# Substitutions in a nanobody directed at HPr

The target is the phosphocarrier protein HPr from Eubacteriales.

Target sequence: MTTLNTKLINQQGLHARPATLFCKEASQFKSDIKLVYGDKEGNAKSLIALLAMGLTSGAELQVVAEGEDEEAAAKHMADFIGTFQE

Starting nanobody, numbered sequentially along the chain: QLQLVESGGGLVQAGGSMRLSCAASGFTFVYYYGWHRQAPGKQRELVAKIVASRATYDDSVKGRFTISRDNTKNTVYLQMNSLKVEDTAVYYCAAVDWYDGEEYTYWGQGTQVTVSS

Computed backbone of the complex, before any changes:
Amino acid sequence: MTTLNTKLINQQGLHARPATLFCKEASQFKSDIKLVYGDKEGNAKSLIALLAMGLTSGAELQVVAEGEDEEAAAKHMADFIGTFQE
Amino acid sequence: QLQLVESGGGLVQAGGSMRLSCAASGFTFVYYYGWHRQAPGKQRELVAKIVASRATYDDSVKGRFTISRDNTKNTVYLQMNSLKVEDTAVYYCAAVDWYDGEEYTYWGQGTQVTVSS
Repeated sequence: MTTLNTKLINQQGLHARPATLFCKEASQFKSDIKLVYGDKEGNAKSLIALLAMGLTSGAELQVVAEGEDEEAAAKHMADFIGTFQE
Repeated sequence: QLQLVESGGGLVQAGGSMRLSCAASGFTFVYYYGWHRQAPGKQRELVAKIVASRATYDDSVKGRFTISRDNTKNTVYLQMNSLKVEDTAVYYCAAVDWYDGEEYTYWGQGTQVTVSS
């Protein structure tokens, strides 16, 4: 299990467009991947789960990956979420 | 206006090194960047691709080329080491946006790299 911290810096948060790209990128990994924000968590490979978390701009959250490629998955997804600009 | 400007190309001897730069301007979002190349009489081929900080490479350049990006400058680099004559080509920077389930590729004008024996 690999856990990395990250932050949403884009103005609109994890809305439909960035959530769809996040889900697409997460699905390339064999590991189970989830986002954790306080008491909320969501499967990163499920668009509906990501949108249900209601993550807004400035949210500090964790990427949690578990599986054979967990280190690569956690690093990539944490870095990827940090690149959203709008 | 959207712009990709490549620089750093030129003539270099085999075994040498060269660094290409690509400055991106006017983009509000870029899904990933890539470097492609086209040798005379051949099709354009992907050389390196970077999504966030994760790089992937064509087998012909693995271990010799490194793609990187500087998000504060909106600039993408291709460090080319141990250059071979077969690396001679026009190198193109690409910025790929994603919208409504489709990828949209924007190309730079290209920079010539010539590797002499």

Every structure here comes from a model, and every effect on binding is predicted from those structures rather than measured.

## Round 1

Problem: In the binder's CDR2, Ser53 hydrogen-bonds to target Asp79, and Arg54 rests against target Phe29 and His76. In CDR3, Trp98 and Tyr99 meet target Arg17, with Trp98 also covering Thr20 and Leu21. What follows from p.Ser53Ile, p.Arg54Glu, p.Trp98Phe and p.Tyr99Trp together?

Solution: The variant is predicted to bind much more weakly, and the starting design remains the parent sequence. No reliable pose emerges. Isoleucine cannot make serine's side-chain hydrogen bond, but any of the four substitutions could be responsible.

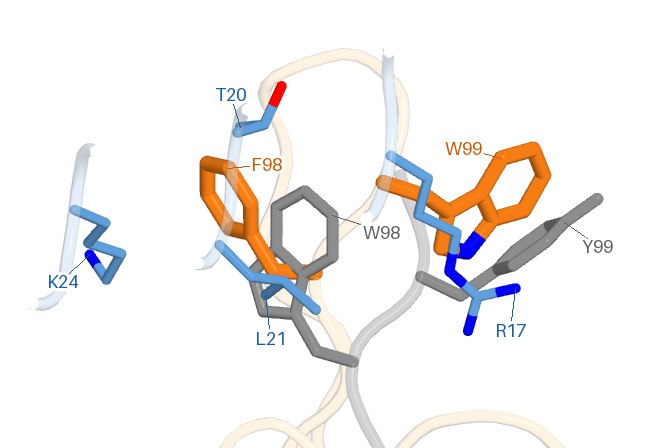
Binder p.Trp98Phe and p.Tyr99Trp near target Arg17, Thr20 and Leu21, with old side chains gray, new ones orange and target residues blue. These views use one predicted model apiece and draw its polar contacts as dashes; the text follows the consensus of the predictions, so the two can differ.

## Round 2

Problem: Binder Tyr31, in CDR1, lies against target Leu21, Glu25 and Phe80 and hydrogen-bonds to Lys24 and Glu25. How does p.Tyr31Trp fare?

Solution: It is expected to reduce affinity greatly and is dropped. The new contacts are uncertain. Tryptophan is bulkier and has no hydroxyl, so it probably cannot reproduce tyrosine's combination of ring packing and polar bonding.

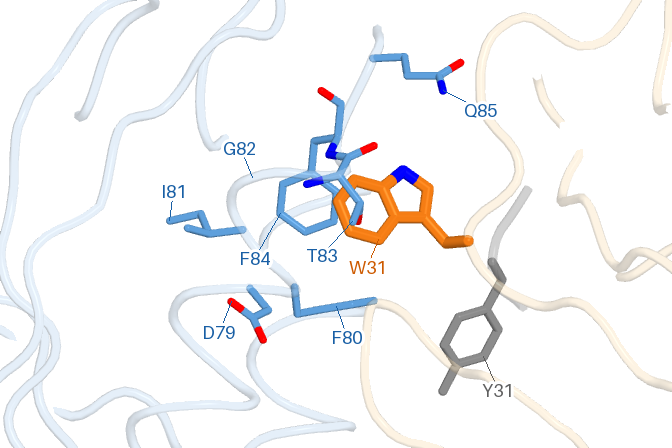
Binder p.Tyr31Trp overlaid on the parent pose, with target Asp79, Phe80 and Phe84.

## Round 3

Problem: Binder Ser53 and Arg54 face target Asp79, Phe29 and His76, while binder Trp98 and Tyr99 share target Arg17. What if we apply p.Ser53Asp, p.Arg54Thr, p.Trp98Leu and p.Tyr99Gln?

Solution: Far weaker binding is predicted, so the parent sequence stands. The variant cannot be placed with confidence. An aspartate beside target Asp79 may be repelled, and CDR3 loses two aromatic surfaces, but these effects cannot be separated.

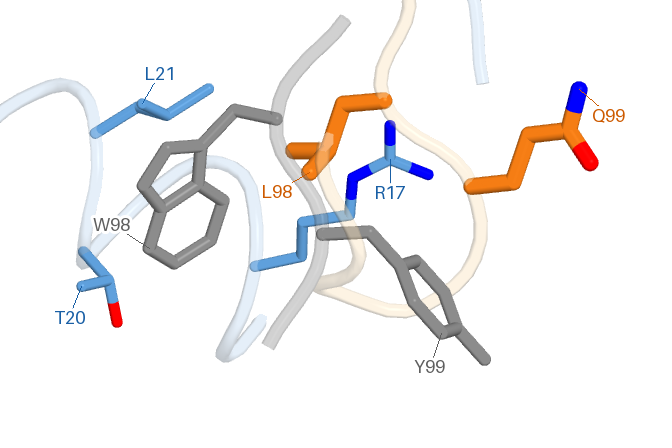
Binder p.Trp98Leu and p.Tyr99Gln overlaid on the parent pose, with target Arg17, Thr20 and Leu21.

## Round 4

Problem: Binder Tyr31, Val51 and Ala52 all touch target Phe80, and binder Asp97, in CDR3, forms a salt bridge with target Arg17. What do p.Tyr31Gln, p.Val51Tyr, p.Ala52Asn and p.Asp97Glu do?

Solution: The set is expected to reduce affinity sharply and is discarded. Without a dependable structure, we can only suppose that losing one ring and enlarging two small CDR2 residues disturbs the fit around target Phe80.

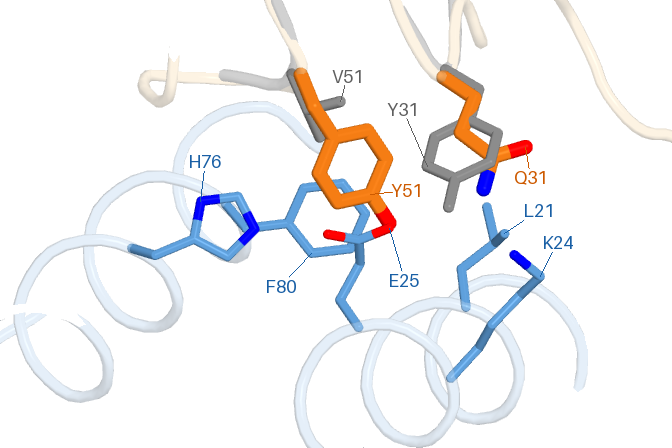
Binder p.Val51Tyr and p.Tyr31Gln overlaid on the parent pose, with target Glu25, His76 and Phe80.

## Round 5

Problem: Binder Tyr31 hydrogen-bonds to target Lys24 and Glu25. What happens when p.Tyr31Phe keeps the ring and removes only the hydroxyl?

Solution: The nanobody is predicted to bind far more weakly, and tyrosine stays. Although no trustworthy pose is available, so small a chemical change suggests that the hydroxyl and its hydrogen bonding matter in their own right.

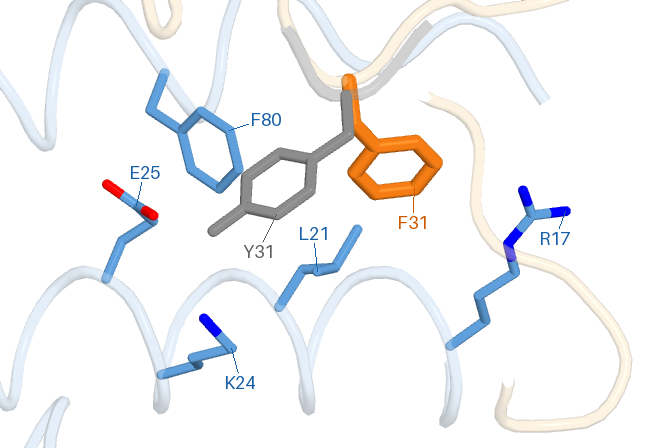
Binder p.Tyr31Phe overlaid on the parent pose, with target Leu21, Lys24, Glu25 and Phe80.

## Round 6

Problem: Histidine is both aromatic and capable of hydrogen bonding. What does p.Tyr31His do where the binder's tyrosine meets target Leu21, Lys24, Glu25 and Phe80?

Solution: A large loss of affinity is expected, and the parent sequence is kept. The binding geometry is unresolved. Plausibly, the shorter histidine cannot put a polar atom where tyrosine holds its hydroxyl.

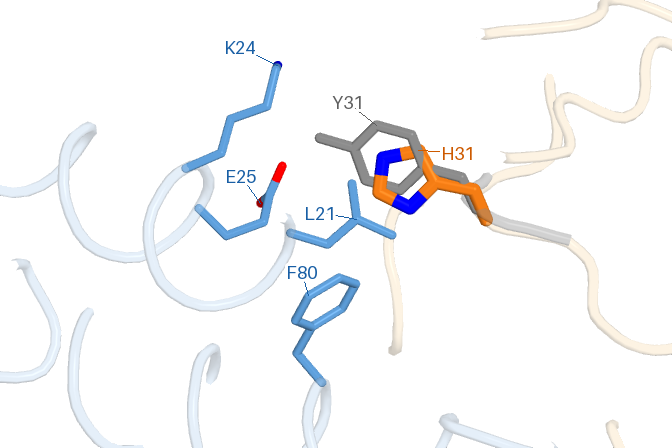
Binder p.Tyr31His overlaid on the parent pose, with target Leu21, Lys24, Glu25 and Phe80.

## Round 7

Problem: Binder Arg54 leans on two target rings, Phe29 and His76. How does the hydrophobic replacement p.Arg54Leu compare?

Solution: This variant is predicted to bind more weakly, so arginine is retained. Leucine's contacts cannot be read reliably. Arginine's long chain and flat, charged tip often suit aromatic partners, and a short, branched side chain may serve them less well.

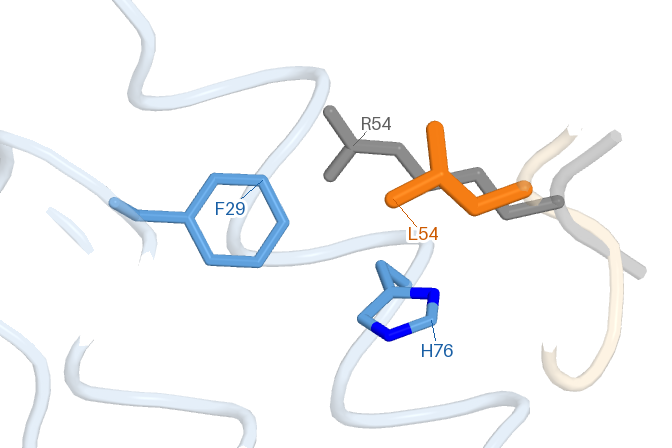
Binder p.Arg54Leu beside target Phe29 and His76.

## Round 8

Problem: In the binder's CDR1, Phe27 grazes target Gln85, and Phe29 sits against target Arg17, Leu21 and Phe84. Binder Ser53 and Asp97 pair with target Asp79 and Arg17, respectively. What comes of p.Phe27Trp, p.Phe29Trp, p.Ser53Asp and p.Asp97Asn?

Solution: Together they are expected to reduce affinity greatly, and none is kept. The model settles on no clear arrangement. Added bulk, an acid facing an acid and the loss of the salt bridge are all possible causes.

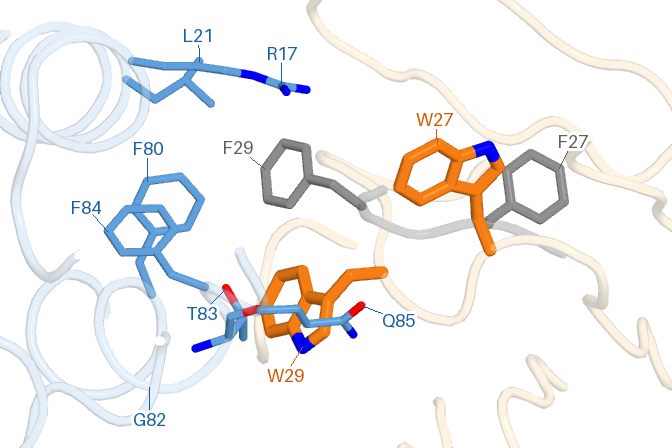
Binder p.Phe29Trp and p.Phe27Trp overlaid on the parent pose, with target Arg17, Leu21, Phe84 and Gln85.

## Round 9

Problem: Binder Ser53 makes a hydrogen bond to target Asp79. What is the effect of p.Ser53Asn, which exchanges its hydroxyl for an amide?

Solution: It is expected to enhance affinity, and this variant becomes the parent sequence. Binder Asn53 still hydrogen-bonds to target Asp79. The longer side chain may offer better geometry, although the unchanged contact does not itself explain the gain.

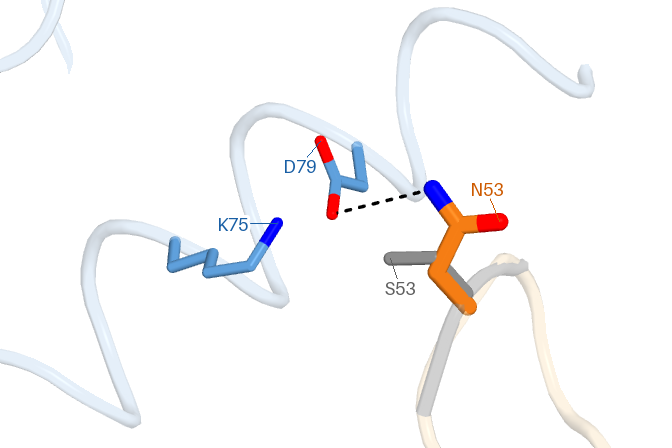
Binder p.Ser53Asn beside target Lys75 and Asp79.

## Round 10

Problem: Binder Thr28, in CDR1, brushes target Gln85 and Glu86, and binder Asn53 bonds to target Asp79. Binder Trp98 covers target Thr20 and Leu21 and has a backbone hydrogen bond to target Arg17, which binder Tyr99 also touches. What about p.Thr28Ser, p.Asn53Ala, p.Trp98Phe and p.Tyr99Asp?

Solution: The combination is predicted to bind more weakly and is set aside. Binder Ser28 and Phe98 preserve the earlier contacts, but Ala53 and Asp99 only skim target Asp79 and Arg17, respectively. The lost hydrogen bond and ring packing are the likeliest costs, though neither is isolated here.

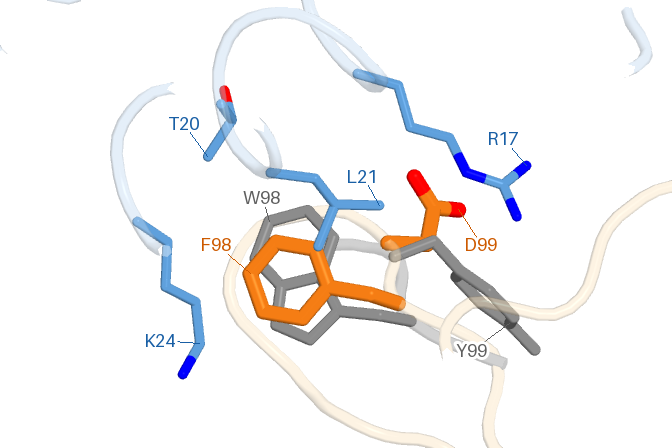
Binder p.Trp98Phe and p.Tyr99Asp near target Arg17, Thr20 and Leu21.

## Round 11

Problem: In the current parent sequence, binder Phe29 nestles against target Leu21 and Phe84. What does adding a hydroxyl through p.Phe29Tyr do?

Solution: Much weaker binding is predicted, and the substitution is rejected. No convincing pose results. The hydroxyl may crowd this hydrophobic patch, or it may give up its surrounding water without finding a polar partner.

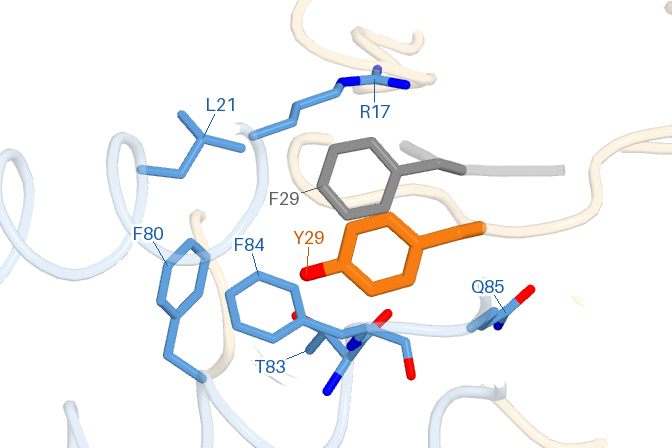
Binder p.Phe29Tyr overlaid on the parent pose, with target Arg17, Leu21 and Phe84.

## Round 12

Problem: Binder Tyr99 lies along target Arg17. How does the design respond when p.Tyr99Phe takes away its hydroxyl?

Solution: The change is expected to reduce affinity, so Tyr99 stays. Binder Phe99 still lies against target Arg17, and the contacts therefore leave the loss unexplained.

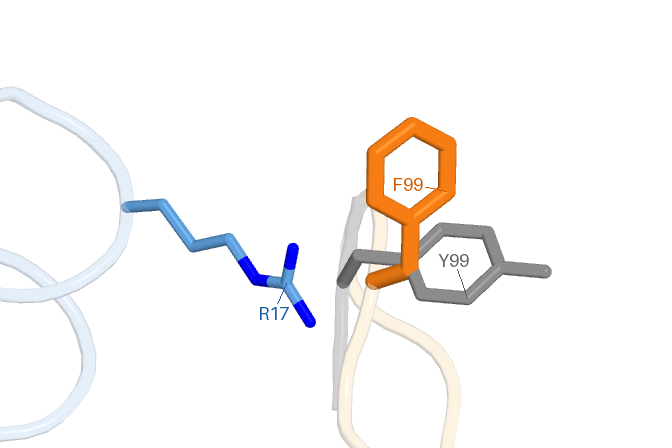
Binder p.Tyr99Phe beside target Arg17.

## Round 13

Problem: With binder Asn53 in place, Tyr31 touches target Leu21, Glu25 and Phe80 and hydrogen-bonds to Glu25. What does p.Tyr31Phe do in this background?

Solution: Again the variant is predicted to bind far more weakly, and it is not adopted. Its placement is uncertain, but the repeated result points to the bond with target Glu25, which both parent sequences share.

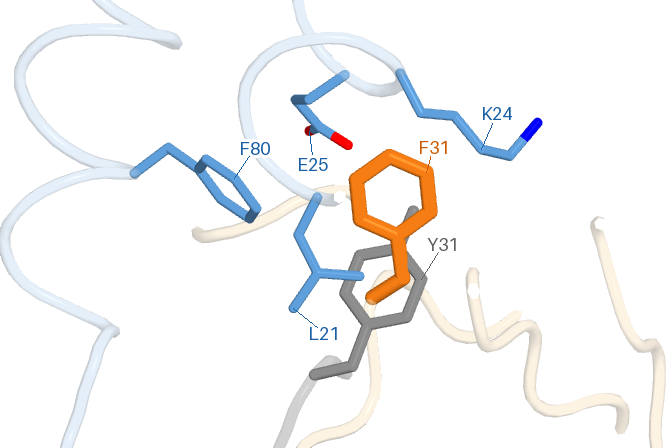
Binder p.Tyr31Phe among target Leu21, Lys24, Glu25 and Phe80.

## Round 14

Problem: Binder Phe29 and Tyr31 both contact target Leu21, while binder Asn53 and Asp97 engage target Asp79 and Arg17, respectively. Where do p.Phe29Asn, p.Tyr31Phe, p.Asn53Asp and p.Asp97Thr lead?

Solution: Affinity is expected to fall steeply, leaving the parent sequence unchanged. There is no reliable complex to inspect. Removing the Tyr31 hydroxyl might suffice, so we learn little about the other three substitutions.

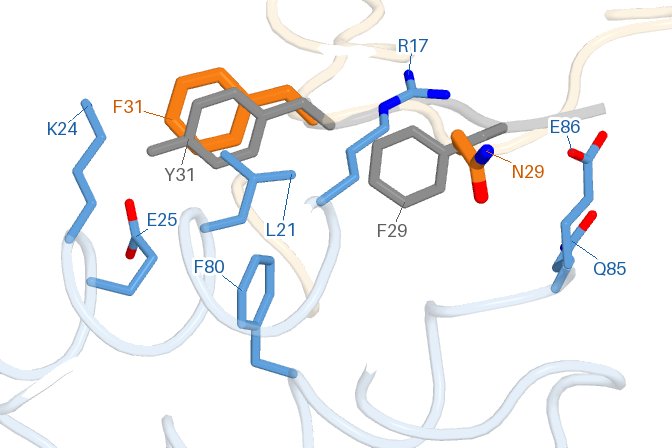
Binder p.Tyr31Phe and p.Phe29Asn overlaid on the parent pose, with target Arg17, Leu21, Glu25 and Phe80.

## Round 15

Problem: Binder Ala52, in CDR2, sits against target Asp79 and Phe80. What happens when p.Ala52Gly removes its methyl group?

Solution: The design is predicted to bind much more weakly, and alanine is kept. Glycine's contacts remain undetermined. The methyl probably fills a small space at the interface, and glycine may also make the loop more mobile.

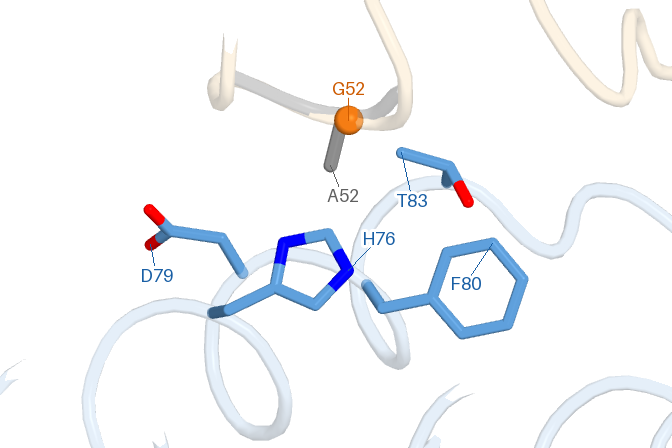
Binder p.Ala52Gly overlaid on the parent pose, with target His76, Asp79 and Phe80.

## Round 16

Problem: Binder Thr28 makes only glancing contact with target Gln85 and Glu86. What should we expect from p.Thr28Asn?

Solution: It is expected to reduce affinity greatly, so the parent sequence holds. The variant has no well-defined pose, and threonine's faint contacts do not account for so large an effect.

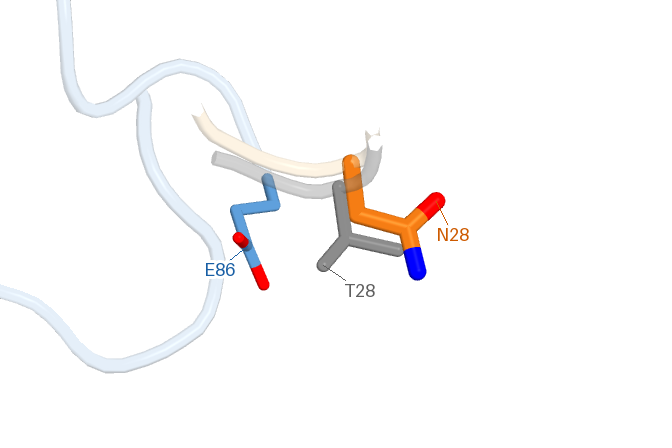
Binder p.Thr28Asn beside target Glu86.

## Round 17

Problem: Binder Thr28 brushes target Gln85 and Glu86, and binder Phe29 meets target Leu21 and Phe84. Binder Asn53 bonds to target Asp79, and binder Trp98 contacts target Arg17, Thr20 and Leu21. What results from p.Thr28Asn, p.Phe29Leu, p.Asn53Lys and p.Trp98Phe?

Solution: This variant is predicted to bind more tightly, and all four substitutions enter the parent sequence. Binder Leu29 keeps target Leu21 and Phe84 and adds Arg17, Pro18 and Glu86, while binder Asn28 only grazes target Arg17, Gln85 and Glu86. Binder Lys53 rests on target Asp79 without the hydrogen bond. Binder Phe98 loses the backbone bond to target Arg17 but covers Thr20, Leu21 and Lys24.

Leucine's broader contact and lysine's complementary charge may help, yet no single change can take the credit. Since p.Thr28Asn was unfavorable alone, its effect seems to depend on its companions or to be outweighed by them.

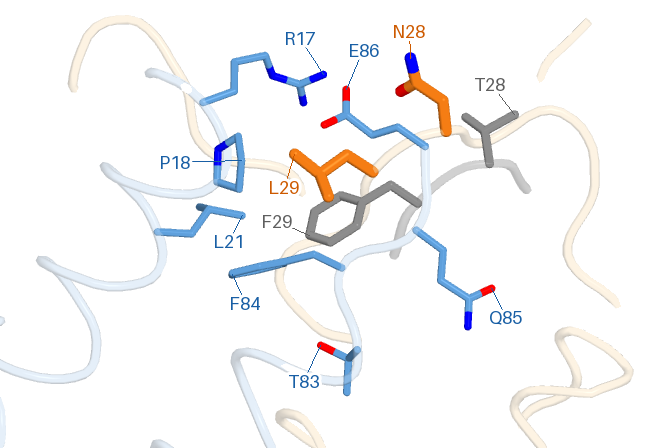
Binder p.Phe29Leu and p.Thr28Asn near target Arg17, Pro18, Leu21, Phe84 and Glu86.

## Round 18

Problem: Binder Leu29 occupies the patch around target Leu21 and Phe84, binder Tyr31 bonds to target Glu25, and binder Arg54 meets target Phe29 and His76. Glu103, in CDR3, has no consistent target partner. How do p.Leu29Phe, p.Tyr31Phe, p.Arg54Tyr and p.Glu103Asp fare?

Solution: They are expected to reduce affinity sharply and are not carried forward. No credible pose is obtained. The missing Tyr31 hydroxyl is the natural suspect, given its earlier effects, though the other changes may contribute.

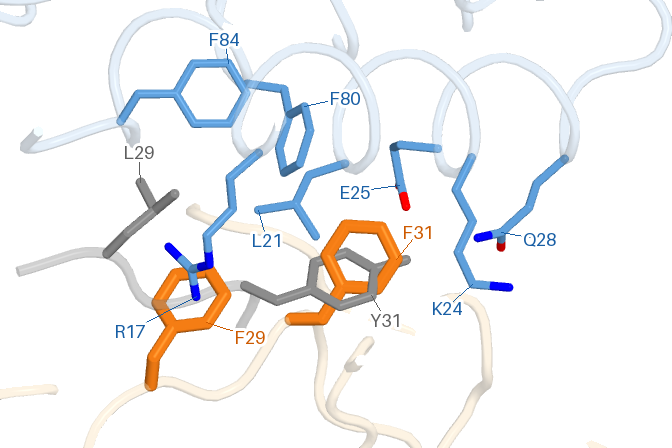
Binder p.Tyr31Phe and p.Leu29Phe near target Leu21, Glu25, Phe80 and Phe84.

## Round 19

Problem: Binder Leu29, Tyr31 and Phe98 all touch target Leu21, while binder Arg54 lies against target Phe29 and His76. What is the effect of p.Leu29Met, p.Tyr31His, p.Arg54Gln and p.Phe98Trp?

Solution: The variant is predicted to bind far more weakly, and the parent sequence is retained. Its contacts cannot be assigned. Histidine at binder position 31 was already unfavorable alone and may explain much of the loss.

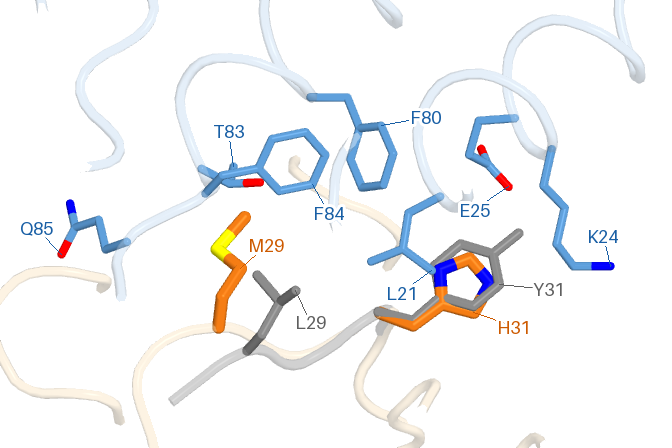
Binder p.Tyr31His and p.Leu29Met overlaid on the parent pose, with target Leu21, Glu25, Phe80 and Phe84.

## The resulting design

The best design comes from round 17 and carries p.Thr28Asn, p.Phe29Leu, p.Ser53Lys and p.Trp98Phe relative to the start. It is predicted to bind much more tightly than the starting nanobody, with moderate confidence in the modelled interface.

Final sequence: QLQLVESGGGLVQAGGSMRLSCAASGFNLVYYYGWHRQAPGKQRELVAKIVAKRATYDDSVKGRFTISRDNTKNTVYLQMNSLKVEDTAVYYCAAVDFYDGEEYTYWGQGTQVTVSS

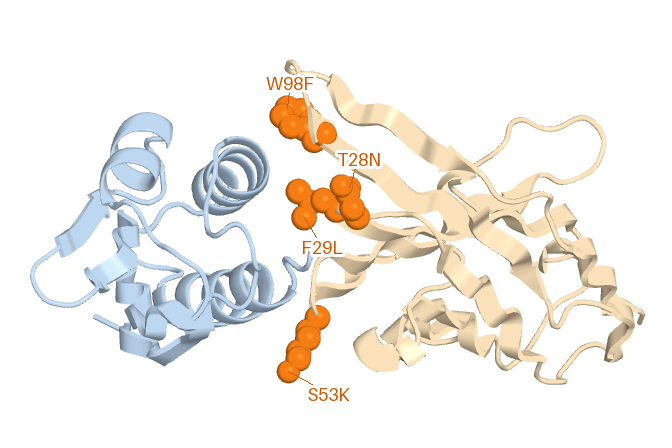
The whole final complex, with the target pale blue, the binder pale orange and side chains that differ from the start as orange spheres.

## What HPr wants from a binder

The predictions most clearly favor tyrosine at binder position 31, with its ring against target Leu21 and Phe80 and a hydrogen bond to Glu25. Single substitutions also support binder Ala52 beside target Asp79 and Phe80, and binder Arg54 against target Phe29 and His76. Tyrosine is preferred to phenylalanine at binder position 99, although it is not among the final design's main contacts.

Opposite target Asp79, the predictions favor asparagine over serine at binder position 53. Lysine there, along with the hydrophobic Leu29 and Phe98 around target Leu21, is supported only as part of a combination. Binder Val51 against target Phe80 and the salt bridge from binder Asp97 to target Arg17 persist, but neither is tested alone.

On the binder, the predictions argue against phenylalanine, histidine or tryptophan at 31, tyrosine at 29, glycine at 52, leucine at 54 and asparagine introduced alone at 28. More tentatively, they disfavor aspartate at 53, where it would face the target's own negative charge.